# Working through substitutions in a minibinder against a YdhG-like protein

A tyrosine on a loop of the target, a bacterial YdhG-like domain-containing protein, lies against the first two helices of a 93-residue minibinder. The rest of the site mixes further aromatic side chains with methionines and charged groups.

Target sequence: MKSDAHTVDDYLSELDPERKRILIAVRQFILNNLQPGFAEGMQYGMIGYYVPHSRYPAGYHCKPSEPLPFLSLASQKNYCSLYAMSLYSDADQLKAFQERWKQSGKKLNMGKSCIRFKQTDDLALDLIAEHLRAISVEDWIATYERLAKR

Starting binder: SRVERIMRRLEEARDIFEMMMLLMMLISLLEEEVEDVDEEYARRVDRLEREMLRVMDRISRSPEGHEERDLRRLRRIERELKRIYEEVEREAQ

Computed backbone of the complex, before any changes:
Amino acid sequence: MKSDAHTVDDYLSELDPERKRILIAVRQFILNNLQPGFAEGMQYGMIGYYVPHSRYPAGYHCKPSEPLPFLSLASQKNYCSLYAMSLYSDADQLKAFQERWKQSGKKLNMGKSCIRFKQTDDLALDLIAEHLRAISVEDWIATYERLAKR
Amino acid sequence: SRVERIMRRLEEARDIFEMMMLLMMLISLLEEEVEDVDEEYARRVDRLEREMLRVMDRISRSPEGHEERDLRRLRRIERELKRIYEEVEREAQ
Repeated sequence: MKSDAHTVDDYLSELDPERKRILIAVRQFILNNLQPGFAEGMQYGMIGYYVPHSRYPAGYHCKPSEPLPFLSLASQKNYCSLYAMSLYSDADQLKAFQERWKQSGKKLNMGKSCIRFKQTDDLALDLIAEHLRAISVEDWIATYERLAKR
Repeated sequence: SRVERIMRRLEEARDIFEMMMLLMMLISLLEEEVEDVDEEYARRVDRLEREMLRVMDRISRSPEGHEERDLRRLRRIERELKRIYEEVEREAQ
């Protein structure tokens, strides 16, 4: 019986066992490293992490009824994807992130638009954790308003 | 499809941030869709991704004063990605 519409748990239950295991591990990693105040839910057919309206009632500029997104996690045809717009908000920080990933010895499977992975060991998890822990809800709102509000 | 859903959302987007996010998703999905079709489509998608990242870099360094130009560049990228998708869909039929 279909209980409700598209929850994160329902999304994960629809994946094959290997992808489900991988995404569950990365989901838990994200939840362990997000600063307080971000919320989790389905956005754009992906697992989304966003600023809830209780913290940012304005929401998206063009669609105020939608909360401000921060991070997205998905299973795709050939790989899993982590979409982190915050990596692109500061060009110097992006370059430093990319250089440190390379130095970690892990293959850089970052398409220029997202971090792609087939298993958790593909990810420079300590580097991602450092990035997530550095961004508060307030920091992200300020970044969004700087980049989008014109 | 997810691609078509994202493309419809892009038509409505007026927020540069939302456009960049949706374009990142669209490019990632199209890269998978074109990789087994024709090498030229993959090269076109790669060029558009590089251009999008240059726009994002420019915005991150100096977001004020160039909004209309940045928006036009992102809309051009969107149009070309849609064209690629439509061509790939026709070849699959």

Every structure and effect described here is computed by a model, and none is measured. Each candidate is made from the best design so far, called the incumbent, and compared with it.

## Candidate 1: E49S

The model says E49S leaves the interface about as strong as before. On binder helix 3, E49 hydrogen-bonds to target S113 and the backbone of target K112. Serine only rests against K112, so those bonds appear dispensable here. The starting design remains the incumbent.

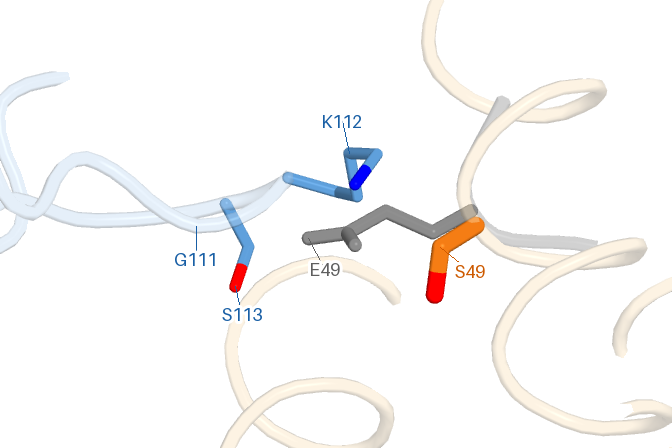
E49S beside target G111, K112 and S113, with the old side chain gray, the new one orange and target residues blue. Throughout, dashed lines are the polar contacts of just the one model drawn; the description keeps to bonds found in a majority of the models.

## Candidate 2: I27F, E31K and S60N

Together, I27F, E31K and S60N are predicted to be highly unfavorable for binding. In the incumbent, I27 grazes target S113, E31 forms a salt bridge with target R116, and S60 meets target S89 and A91. The candidate cannot be placed reliably and is dropped. Lysine facing arginine could be repulsive, but no substitution can be singled out.

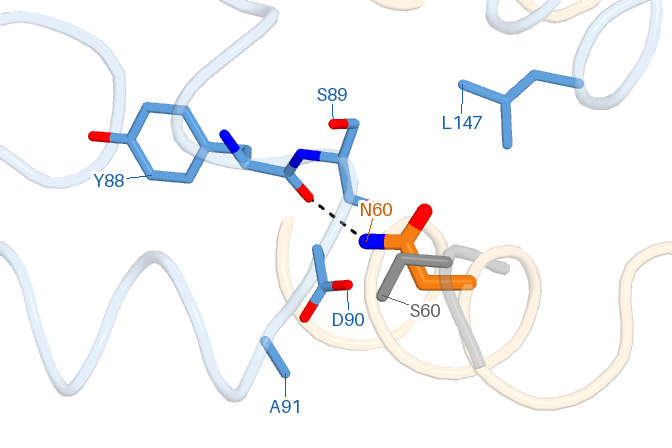
S60N near target Y88, S89, D90 and A91.

## Candidate 3: D15S, L29T and E31Q

The set D15S, L29T and E31Q is a large loss for predicted binding and is discarded. Binder D15, in a loop, touches target H61 and C62 and hydrogen-bonds to target Y144. On helix 2, L29 leans on target Q76 and E31 pairs with target R116. With the new arrangement uncertain, we cannot tell which contacts survive.

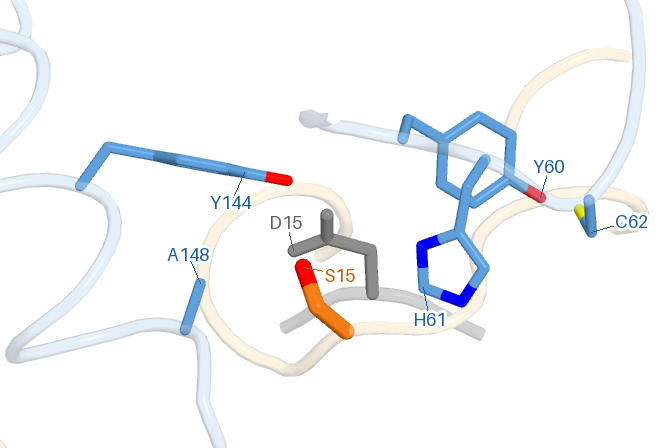
D15S near target H61, C62 and Y144.

## Candidate 4: S28Y, E32W and R50I

It seems that S28Y, E32W and R50I, placed in the incumbent, are very unfavorable to modelled binding. Binder S28 hydrogen-bonds to target Q76, Y79 and Y83, and binder E32 to the target backbone at K77 and N78. Binder R50 has no lasting partner. Large rings may crowd this polar patch, though no dependable complex emerges to show it. None is kept.

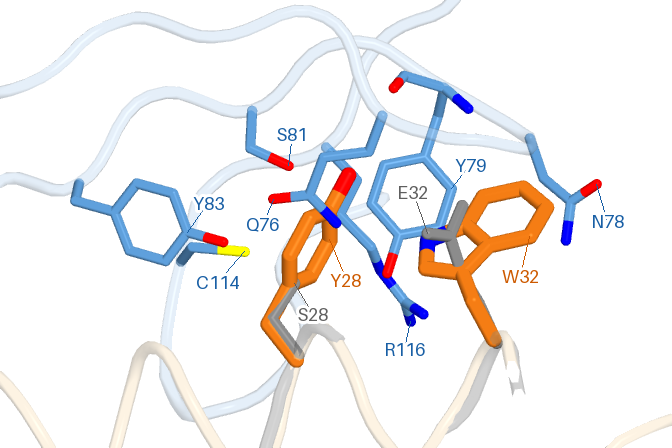
S28Y and E32W, laid onto the earlier design's pose, near target Q76, N78, Y79 and Y83.

## Candidate 5: R50K

According to the model, R50K leaves the strength of the interface essentially intact. Neither side chain at this helix 3 position holds on to the target, and both are positive, which may explain the indifference. The incumbent stays.

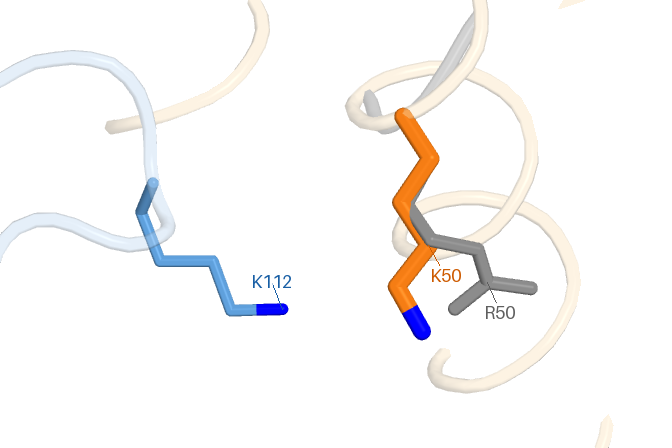
R50K with target K112.

## Candidate 6: S28Q

S28Q is computed to be strongly unfavorable for binding and is set aside. Glutamine keeps a hydrogen bond to target Y79 and lies against target Y83 and C114, but gives up serine's bonds to target Q76 and Y83. Its longer chain probably carries the polar tip past those partners.

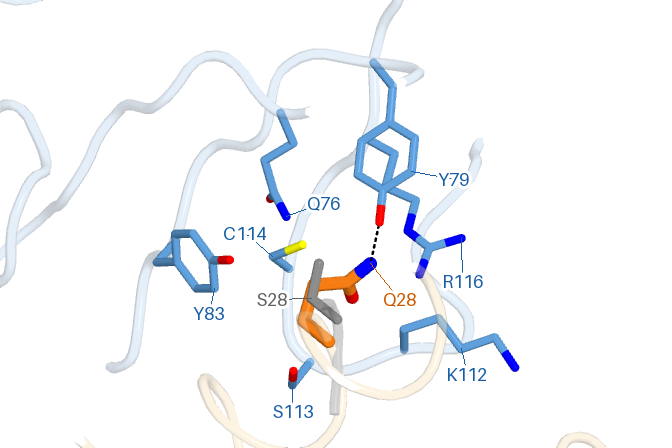
S28Q among target Q76, Y79, Y83 and C114.

## Candidate 7: M24F

M24F is a predicted loss for binding, so methionine stays. On helix 2, it touches target Y88 and S113, and phenylalanine adds target M85. Elsewhere, however, polar links disappear, including the salt bridge from binder R61 to target D92. The rigid ring may shift how the binder sits.

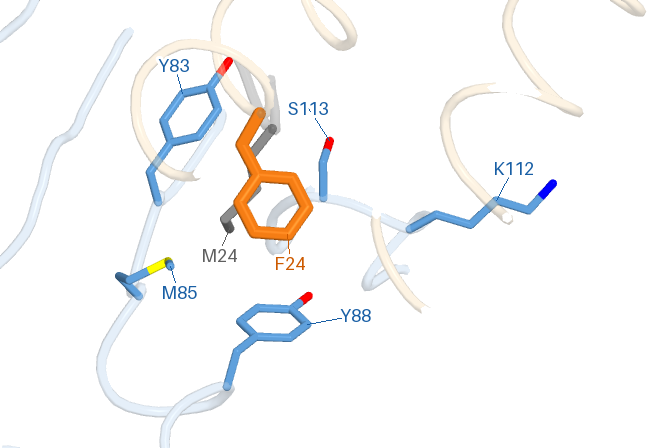
M24F against target M85, Y88 and S113.

## Candidate 8: S28D

Placed in the incumbent, S28D appears favorable to predicted binding. Aspartate retains serine's hydrogen bonds to target Q76, Y79 and Y83, adds one to target S81, and forms a salt bridge with target R116.

A short carboxylate plausibly suits this cluster of hydroxyl donors beside a positive charge, whereas glutamine is longer and neutral. This candidate becomes the incumbent, and D28 is carried forward.

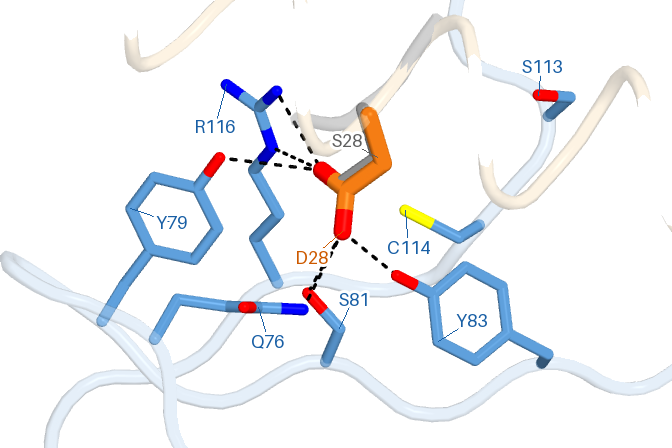
S28D among target Q76, Y79, S81, Y83 and R116.

## Candidate 9: E31Q

The model says E31Q weakens the interface. In the new incumbent, E31 forms salt bridges with target K112 and R116. Glutamine still hydrogen-bonds to R116 but can make neither bridge. Because the two side chains are similar in shape, charge is the likely difference, and glutamate is retained.

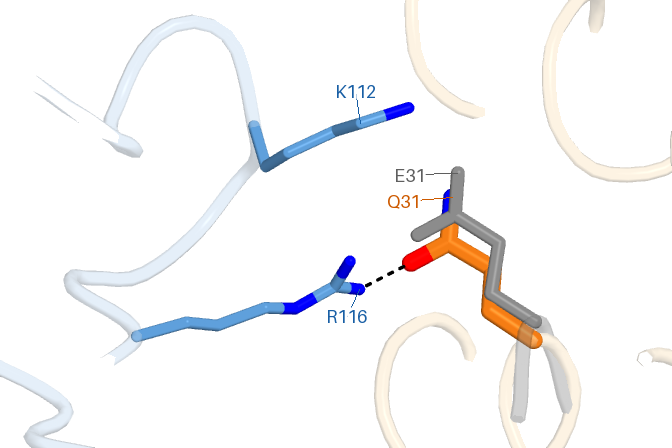
E31Q with target K112 and R116.

## Candidate 10: M24H

M24H is expected to be very unfavorable for binding and is not kept. The methionine now nestles against target M85, Y88 and S113, while the histidine candidate finds no convincing placement. Taken with M24F, this suggests that the position prefers a flexible, nonpolar chain to a ring.

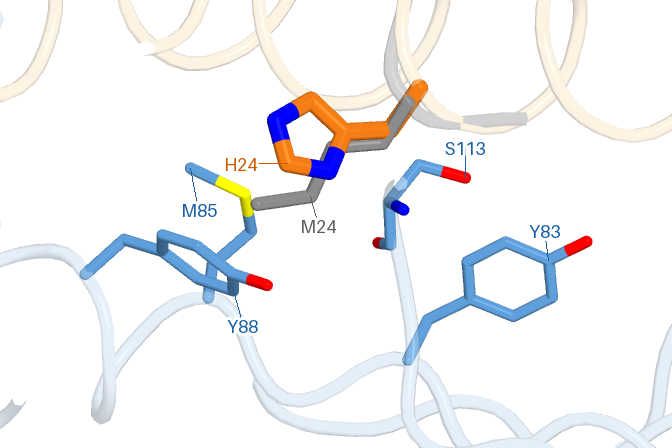
M24H near target Y83, M85, Y88 and S113.

## Candidate 11: R14E, S60N and R61E

Combined, R14E, S60N and R61E are a heavy loss for computed binding and are dropped. Binder R14 only brushes target C62 and binder R61 rests on target A91; neither glutamate finds a steady partner. Binder N60 stays against target S89 and hydrogen-bonds to the backbone of target Y88. This candidate alone cannot apportion the loss.

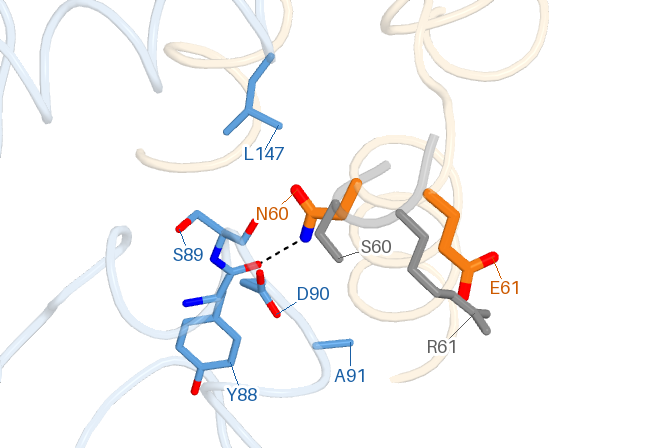
S60N and R61E near target Y88, S89, D90 and A91.

## Candidate 12: E18S

In the incumbent, E18S seems unfavorable to modelled binding, so E18 stays. Serine at this helix 2 position preserves the contact with target Y60 and even adds a hydrogen bond to it. Nearby, though, binder D15 lets go of target Y144, which may outweigh the new bond.

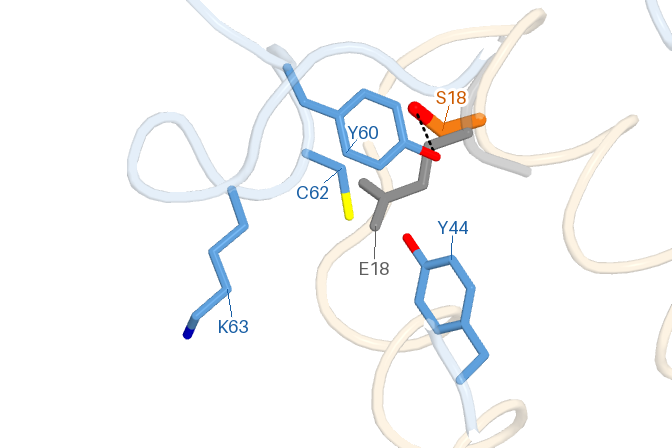
E18S near target Y44, Y60, C62 and K63.

## Candidate 13: R61E

The model finds that R61E alone greatly weakens the interface, and arginine is kept. Glutamate loses the contact with target A91. Along the same helix, binder E49 loses its salt bridge to target K112, and binder L53 parts from target G111 and S113. Repulsion from target D92, the arginine's partner in the starting design, is a plausible cause. This substitution could also account for candidate 11.

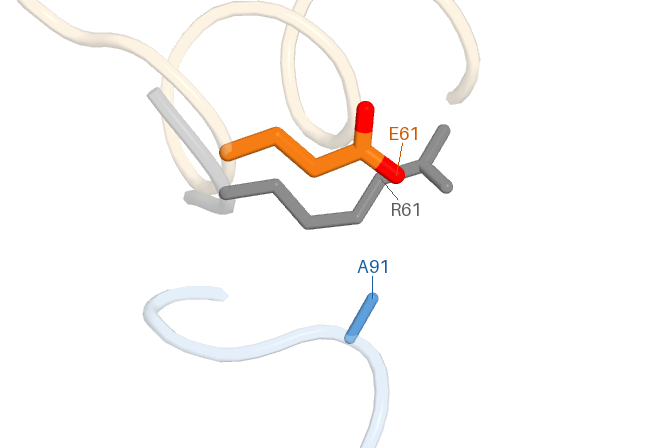
R61E beside target A91.

## Candidate 14: E12P, E32I and E49G

E12P, E32I and E49G amount to a large predicted loss for binding and are discarded. Proline removes a salt bridge to target K63, isoleucine cannot hydrogen-bond to the target backbone at K77 and N78, and glycine hardly reaches target K112. Proline and glycine also tend to destabilize helices, so several causes are possible.

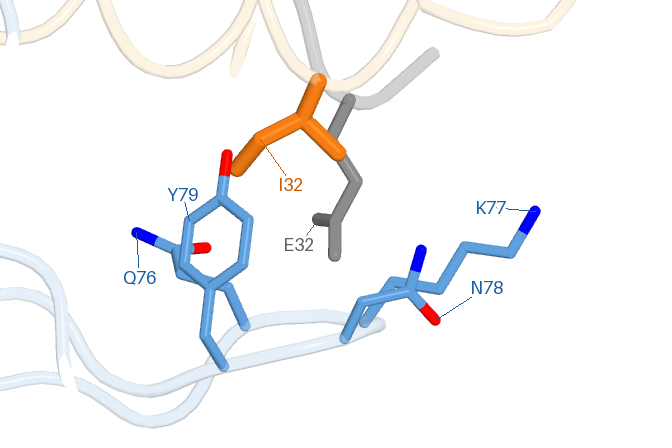
E32I beside target Q76, K77, N78 and Y79.

## Candidate 15: R2Q, E32Q and E67Y

It seems that R2Q, E32Q and E67Y, added to the incumbent, are favorable to predicted binding. Binder position 2, on helix 1, trades a hydrogen bond with target Q76 for one with the backbone of target Y44. Binder Q32 preserves the glutamate's contacts. On helix 4, where E67 only skims target K149, tyrosine lies against target K149 and R150.

An aromatic ring can pack well along such long basic side chains, but the gain cannot be assigned to one substitution. All three join D28 in the new incumbent.

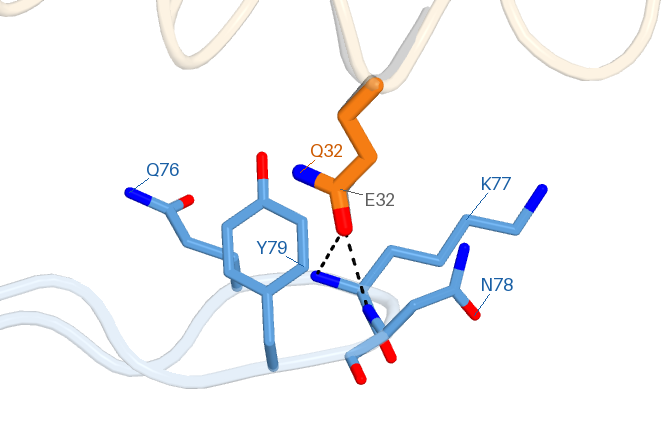
E32Q beside target Q76, K77, N78 and Y79.

## Candidate 16: Q32T

The model says Q32T weakens the interface, so glutamine remains. Threonine touches target K77 and hydrogen-bonds to target Y79, but the bonds to the target backbone at K77 and N78 vanish. It is probably too short to reach them.

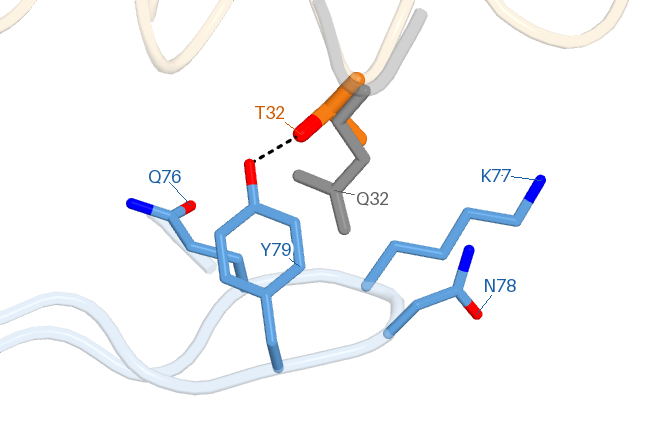
Q32T beside target Q76, K77, N78 and Y79.

## Candidate 17: D15W, F17Y and M24Y

D15W, F17Y and M24Y are together predicted to be highly unfavorable for binding. Tryptophan spreads over a broad patch that includes target Y60, H61 and Y144. However, binder F17 sits among target Y60, L68, M85, W140, Y144 and L147, and its replacement touches only L147. Binder position 24 also loses target M85 and Y88. The new surface contact may come at the expense of central hydrophobic packing, and the incumbent stands.

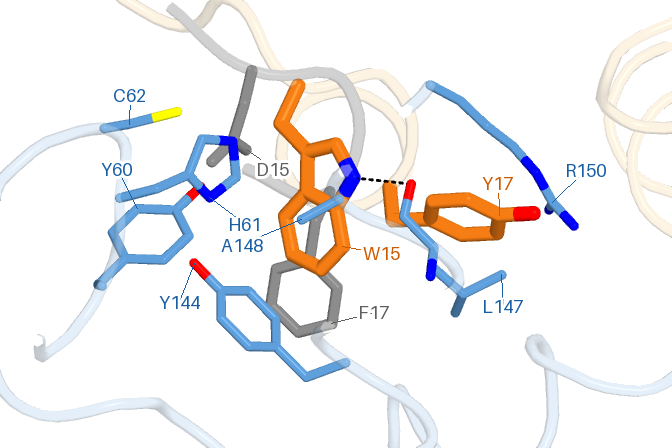
D15W and F17Y near target Y60, H61, Y144 and L147.

## The resulting design

The best design overall is candidate 15, which carries R2Q, S28D, E32Q and E67Y. It is predicted to bind far better than the start, and its interface is modelled with confidence.

Final binder: SQVERIMRRLEEARDIFEMMMLLMMLIDLLEQEVEDVDEEYARRVDRLEREMLRVMDRISRSPEGHYERDLRRLRRIERELKRIYEEVEREAQ

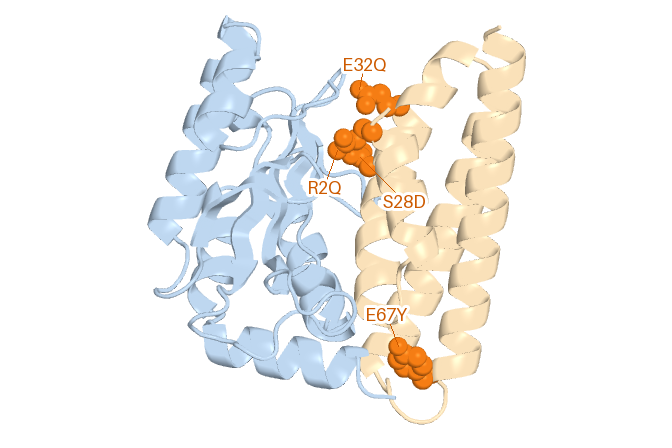
The final complex, with the target pale blue, the binder pale orange and side chains that differ from the start as orange spheres.

## What this target wants from a binder

The predictions favor a nonpolar face on binder helix 2. There, F17 occupies a largely aromatic pocket, M21, L22 and M25 gather at target Y44, and flexible M24 meets target M85 and Y88. Of these binder positions, only 24 is tested alone.

Further along that helix, they favor a short acid at 28 for the target's hydroxyls and R116, a negative charge at 31 for target K112 and R116, and a long polar side chain at 32 to reach the target backbone. At the edges, the model prefers binder glutamate to serine at 18 and arginine to glutamate at 61. Binder Q2 and Y67 are supported only as part of a group, while positions 49 and 50 tolerate serine and lysine, respectively, in the starting design.

The predictions argue against rings at binder position 24, glutamine at 28 or 31, a short side chain at 32 and an acid at 61. They also caution against judging a substitution by the contact it adds without checking what the rest of the interface loses.